Mutating a nanobody against a DUF86 domain-containing protein

The target, a DUF86 domain-containing protein from Bacillota: MKEHERNARILSSIISYCEQIDTTVRHFGKEYKIFLNNPIYRNAVSLCILQIGEQVGHLSDNFKLLHKEIPWRDIKLMRNIVAHRYGTVDHSITWDVVENDIPALEAFCRNILKKES

The starting nanobody: DVQLVESGGGLVQAGGSLRVSCAASGRTDDIAATGWFRQAPGKEREFVAAIRYSTDSTYYADSVKGRFTISRDSAKNTVYLQMNSLKPEDTAVYYCAASEYVSLNSERVLKHVDYWGQGTQVTVSS

In silico complex, binder last:
């Protein structure tokens, strides 16, 4: 598989996880109190965040250099919210990711795919 | 975990310069941003400067812009704050701060701080 095709598939996978987070939010409710009080909701979101981090790790270095304006390392490290804070009672950081970072990430990925198609 | 150790504080005359350092050890691959806060006697801890590791973008409080410069040496896992044109109102304990998370679109680089240093005293005499 050519590098361009593999990177496009990775971006599409990231978009799919962003869409799954959006679907999860619509299903359970777009309110922090609901998120805070429902571990099934938090687990569904957290799995998607972990997978996004894994997918970013598979993007080629040349691709990341072509898109330097995107903070790829920060996106990869997004998993730390889940990996290092899973057992905390304060889920506000994860909710911040859901509300602010996921839409931005989806837009980054869709814009790249639009320009390169 | 991550440990942050500050050094380089001290006494300096107004108009002088001082450089403080923050050495990180432990699981440093997970650090997304490092920066500095300061706390003067009787005041709340306030943001001073930060550097985002992914882009090397730097951020400063208005009160220090043009006088302070943050930089890092990734090989040494060390972040520096060069403080020039120091004023008596810069007198404070300076704390190193680091976070494993930085919002993707944020001027709020150290909104969430995961690790704090012990602090180093900077005193600016008139």
């Amino acid at each position: 598989m050519k590098e361009h095709e593999r990177n496009a598939r990775i971006l599409s996978s990231i978009i799919s996880y962003c869409e799954q987070i959006d679907t999860t939010v619509r299903h359970f409710g777009k309110e922090y109190k609901i998120f805070l009080n429902n571990p099934i909701y938090r687990n569904a979101v957290s799995l998607c965040i972990l997978q996004i981090g894994e997918q970013v790790g598979h993007l080629s270095d040349n691709f990341k250099l072509l898109h330097k304006e995107i903070p790829w390392r920060d996106i990869k490290l997004m998993r730390n919210i889940v990996a290092h804070r899973y057992g905390t009672v304060d889920h506000s950081i994860t909710w911040d990711v859901v509300e602010n970072d996921i839409p931005a990430l989806e837009a980054f990925c869709r814009n790249i795919l639009k320009k390169e198609s | 975990d991550v440990q942050l150790v500050e050094s380089g504080g001290g006494l300096v005359q107004a108009g002088g310069s001082l450089r403080v350092s923050c050495a990180a050890s432990g699981r440093t691959d997970d650090i997304a941003a490092t920066g500095w806060f300061r706390q003067a006697p009787g005041k709340e801890r306030e943001f001073v400067a930060a550097i985002r590791y992914s882009t090397d973008s730097t951020y400063y409080a208005d009160s220090v812009k043009g006088r302070f410069t943050i930089s890092r040496d990734s090989a040494k896992n060390t972040v520096y704050l060069q403080m020039n044109s120091l004023k008596p109102e810069d007198t404070a304990v300076y704390y190193c701060a680091a976070s494993e998370y930085v919002s993707l679109n944020s001027e709020r680089v150290l909104k969430h701080v995961d690790y704090w240093g012990q602090g180093t005293q900077v005193t600016v005499s008139s």

The site is mostly helical. Its hydrophobic residues, including I75, M78, I81, I93 and V97, lie among charged ones such as R73, D74, R85, D96 and D101. Numbering runs sequentially along each chain, without an antibody scheme. Every structure here, and every gain, loss or tie, is a computational estimate rather than a measurement. Each round mutates the best design so far, called the reference.

Round one modifies the binder with D to T at position 114, and its predicted affinity holds steady. This CDR3 aspartate forms a salt bridge with target R85, which threonine only grazes. Binder E100 also loses its hydrogen bond to target H84. Both links appear dispensable, but the reference stays.

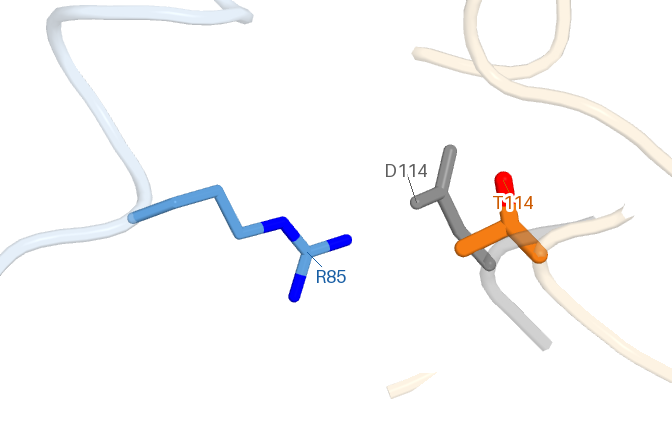
D to T at position 114 near target R85, with the old side chain gray, the new one orange and target residues blue. Throughout, dashed lines are the polar contacts of just the one model drawn; the text counts only contacts that most of the models share.

Round two makes L to H at position 104 and H to M at position 112, both in CDR3. Of the two designs, the reference is predicted to bind far better. Its L104 rests against target D74, I75, M78 and D101, and its H112 against target I93. The variant cannot be placed reliably. A polar ring may suit leucine's partly greasy seat poorly, though either mutation could be responsible.

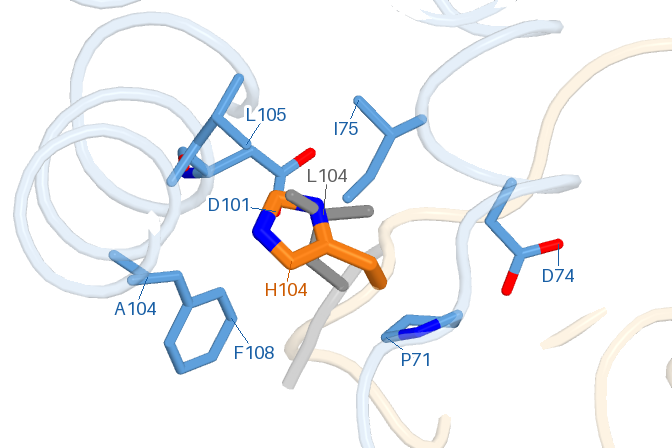
L to H at position 104, near target P71, D74, I75 and D101.

With round three's R to Y at position 27, I to L at 31, S to K at 103 and L to V at 104, the modelled complex seems far more loosely bound. No dependable pose emerges. The original residues touch target H84 and R73 from CDR1, and the patch around D101 from CDR3. Lysine may crowd the spot where serine hydrogen-bonds to D101, but the four effects cannot be separated.

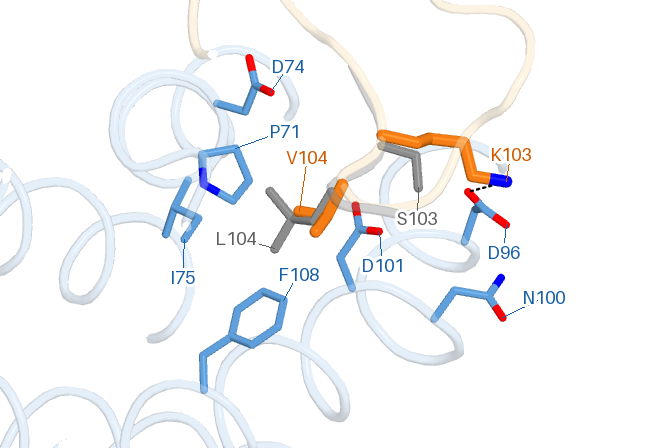
L to V at position 104 and S to K at 103, near target I75, N100 and D101.

Round four's variant, R to K at position 27 and V to A at 102, should bind about as well as the reference. Lysine drops arginine's hydrogen bond to target H84, while alanine, like valine, only brushes target D74. Binder K111 also loses its salt bridge to target D96, suggesting that neither polar link is essential. The reference is unchanged.

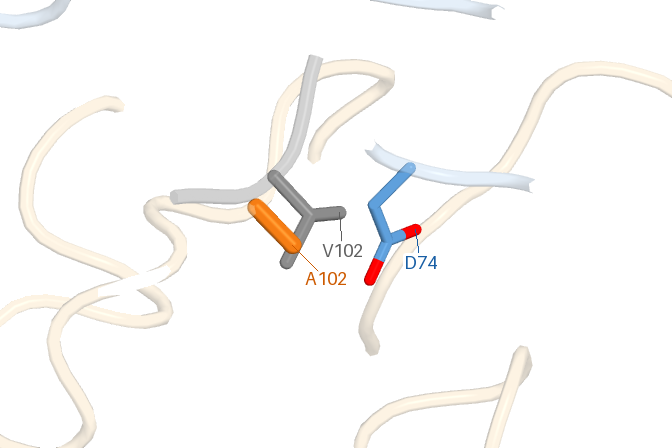
V to A at position 102, near target D74.

Round five brings L to Y at position 104 alone, and predicted affinity falls. Tyrosine keeps the backbone hydrogen bond to target D101 and the contact with I75, but trades D74 and M78 for P71 and A104. Added CDR1 contacts do not compensate. The larger, flatter side chain probably fits this seat less well than leucine.

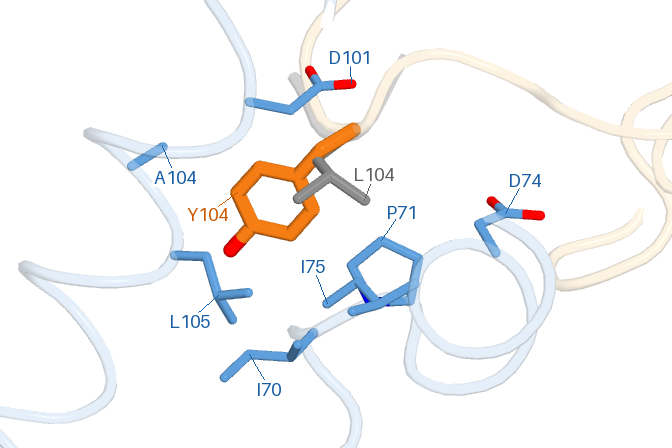
L to Y at position 104, near target P71, I75, D101 and A104.

Round six pairs R to N at position 52 with V to R at 102, and the reference is by far the better predicted binder. The variant's placement is uncertain. In CDR2, asparagine cannot replace arginine's salt bridge to target D74. Arginine at 102 also adds bulk where small residues have sufficed, so either change might explain the drop.

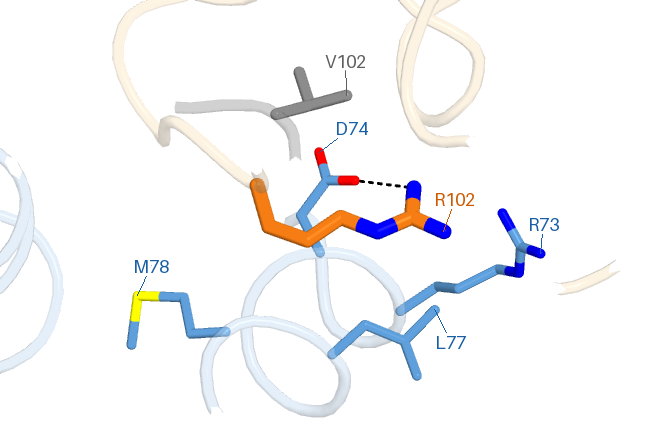
V to R at position 102, near target R73, D74, L77 and M78.

With D to G at position 29 and L to I at 104, round seven's modelled complex seems just as tightly bound. Glycine keeps the hydrogen bond to target R73, which needs only the binder's backbone. Isoleucine retains target D74, I75 and D101, and swaps M78 for P71, A104 and L105. An aliphatic residue of leucine's size seems acceptable here, but the mutations are not kept.

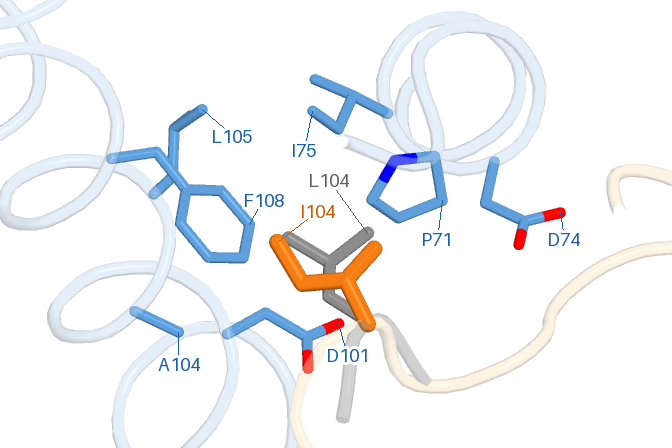
L to I at position 104, near target P71, I75, D101 and L105.

Round eight's variant, I to V at position 31 and N to T at 105, is expected to bind more tightly and becomes the reference. Valine preserves the backbone hydrogen bond to target R73, against which binder Y53 now settles. Threonine skims target N100, D101 and A104, where asparagine skimmed only D101. These modest changes do not reveal which mutation helps.

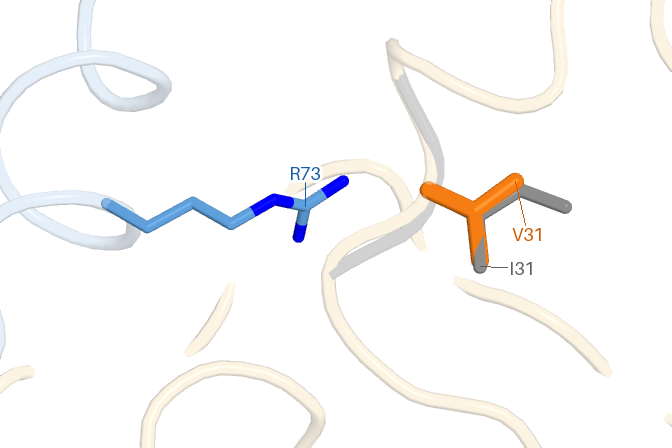
I to V at position 31, near target R73.

Round nine introduces A to V at position 32, S to K at 106, V to F at 109 and H to Y at 112, and predicted affinity rises. All four carry forward. Binder V32 presses on target D74, which alanine hardly reached. Binder Y112 keeps histidine's contact with target I93 and adds packing and a hydrogen bond with D96. Positions 106 and 109 have no lasting target contact before or after. Fuller packing at 32 and 112 is a plausible explanation, though no mutation is tested alone.

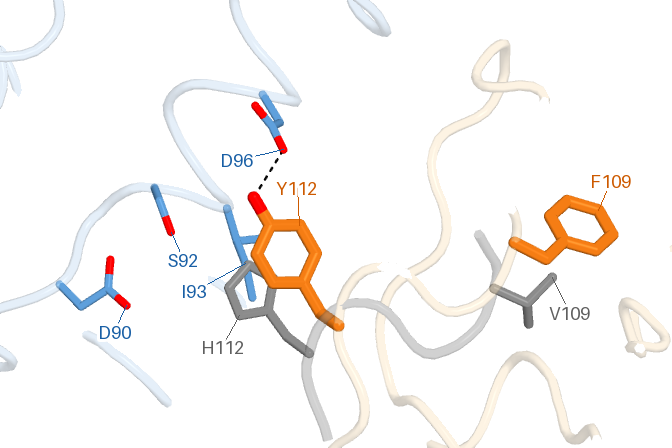
H to Y at position 112 and V to F at 109, with target S92, I93 and D96.

Round ten tries V to L at position 32 and Y to F at 112, and neither design is the better predicted binder. Leucine still leans on target D74. Phenylalanine lies against target S92, I93 and D96 but has no hydroxyl for D96, which now bonds to binder Y101. Two CDR1 hydrogen bonds also disappear. The ring at 112 may matter more than its hydroxyl. The reference stands.

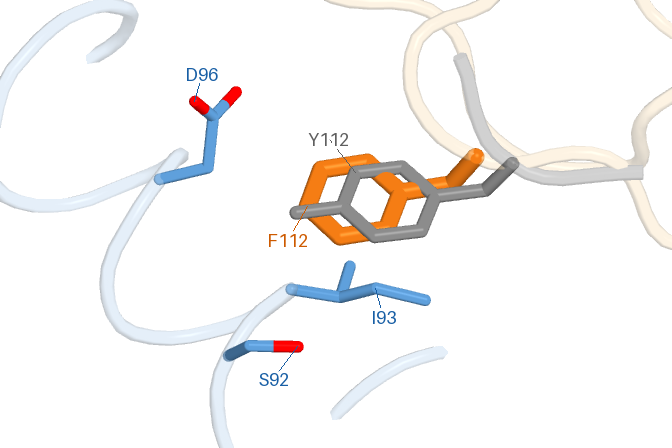
Y to F at position 112, near target S92, I93 and D96.

With L to G at position 110 in round eleven, the modelled complex seems more tightly bound, and this becomes the reference. Neither residue holds a contact with the target, and binder R52 loses one with target P71, so the contacts do not explain the gain. Glycine may let CDR3 bend more comfortably.

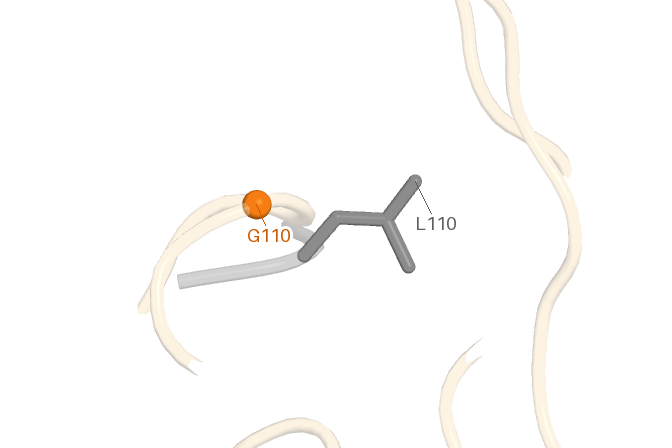
L to G at position 110, with no target residue close enough to draw.

Round twelve's variant, V to Y at position 32, R to H at 52, S to A at 54 and Y to L at 112, should bind far less tightly than the reference. It yields no trustworthy pose. The first three positions all meet target D74, through packing, a salt bridge and a hydrogen bond. Histidine is mostly uncharged and alanine has no hydroxyl, while leucine cannot make tyrosine's hydrogen bonds to target S92 and D96. Any of these changes could contribute.

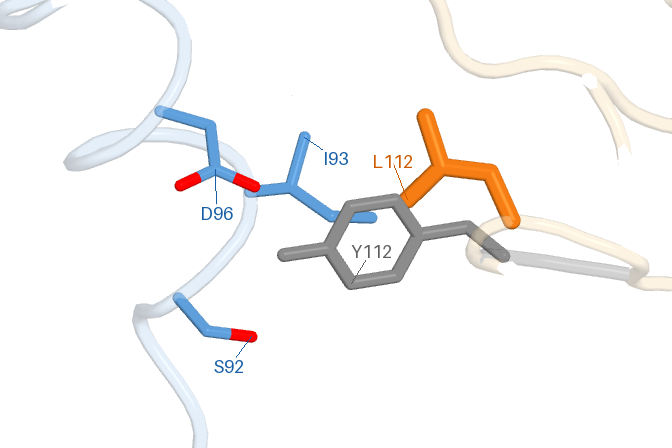
Y to L at position 112, near target S92, I93 and D96, with the variant laid onto the earlier design's pose.

Round thirteen changes S to N at position 54 and Y to I at 101, and predicted affinity falls sharply. Again the binder's position is unresolved. In the reference, S54 hydrogen-bonds to target D74, while Y101 spans target I81, I93 and V97 and hydrogen-bonds to D101. Isoleucine is hydrophobic but lacks that reach and hydroxyl, a likely cost, although asparagine may also play a part.

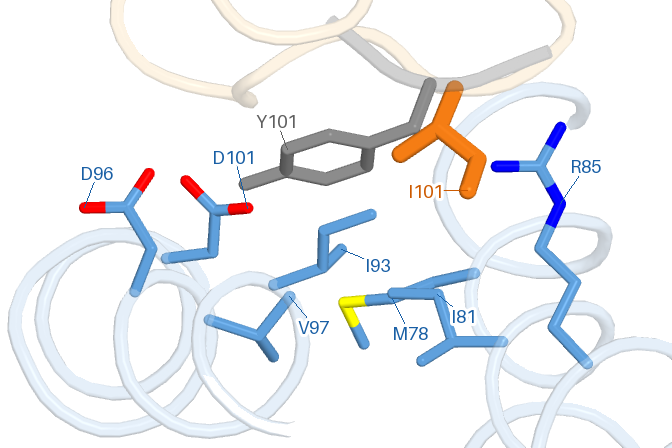
Y to I at position 101, near target I81, I93, V97 and D101.

Between the reference and round fourteen's E to N at position 107, the prediction favors neither. Neither side chain engages the target consistently, so this CDR3 charge seems to matter little, even though binder L104 slips away from target M78. The mutation is set aside.

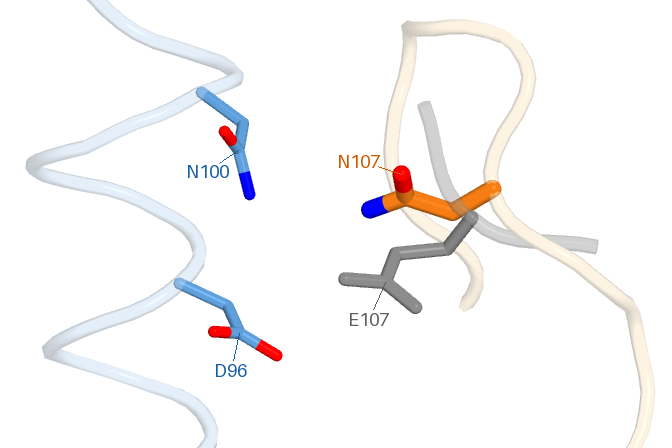
E to N at position 107, with target D96 and N100.

With Y to V at position 101 alone, round fifteen's modelled complex seems far more loosely bound. Valine keeps only target I81, giving up I93, V97 and the hydrogen bond to D101. The pose shifts, and binder V32 and R52 lose packing against target D74, despite some new contacts elsewhere. Together with the isoleucine result, this suggests that tyrosine anchors the interface in a way these shorter aliphatic residues cannot.

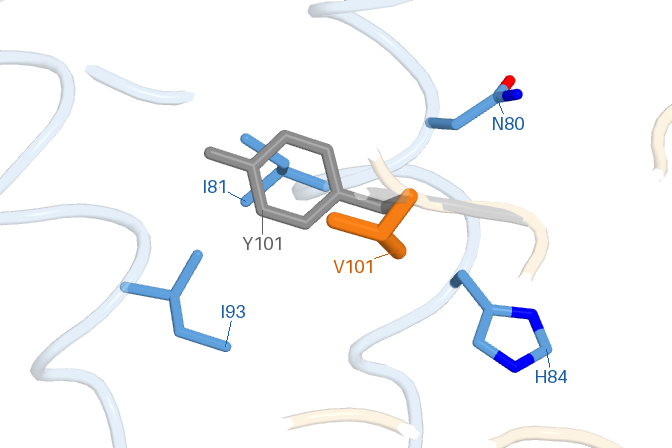
Y to V at position 101, near target I81 and I93, with the old binder laid onto the new pose.

The best design overall comes from round eleven and carries the mutations from rounds eight, nine and eleven. It is predicted to bind far better than the start, with a confidently modelled interface.

Its sequence: DVQLVESGGGLVQAGGSLRVSCAASGRTDDVVATGWFRQAPGKEREFVAAIRYSTDSTYYADSVKGRFTISRDSAKNTVYLQMNSLKPEDTAVYYCAASEYVSLTKERFGKYVDYWGQGTQVTVSS

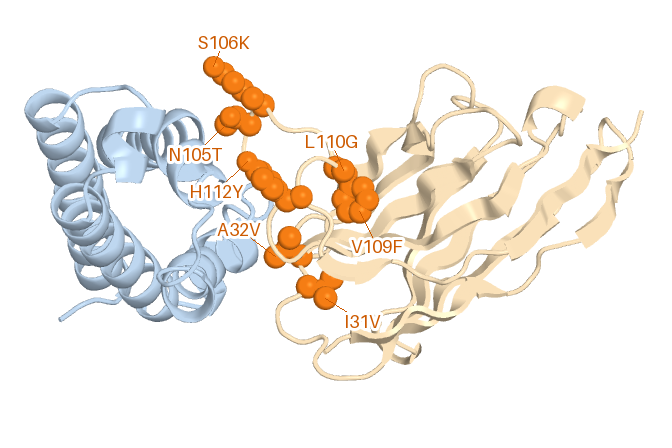
The final complex, with the target pale blue, the binder pale orange and side chains that differ from the start as orange spheres.

For this target, the predictions favor tyrosine at binder position 101, covering target I81, I93 and V97 while bonding to D101. They favor leucine or isoleucine at 104, beside target I75. With less certainty, because these mutations came in groups, they favor an aromatic ring at 112 against target I93 and D96, and a trio around target D74: valine or leucine at 32, arginine at 52 and serine at 54. CDR1 holds target R73 through its backbone, leaving some freedom in the side chains at 29 and 31, and glycine is preferred to leucine at 110. The predictions argue against shrinking binder Y101 or putting tyrosine at 104, and more tentatively against stripping target D74 of its polar partners.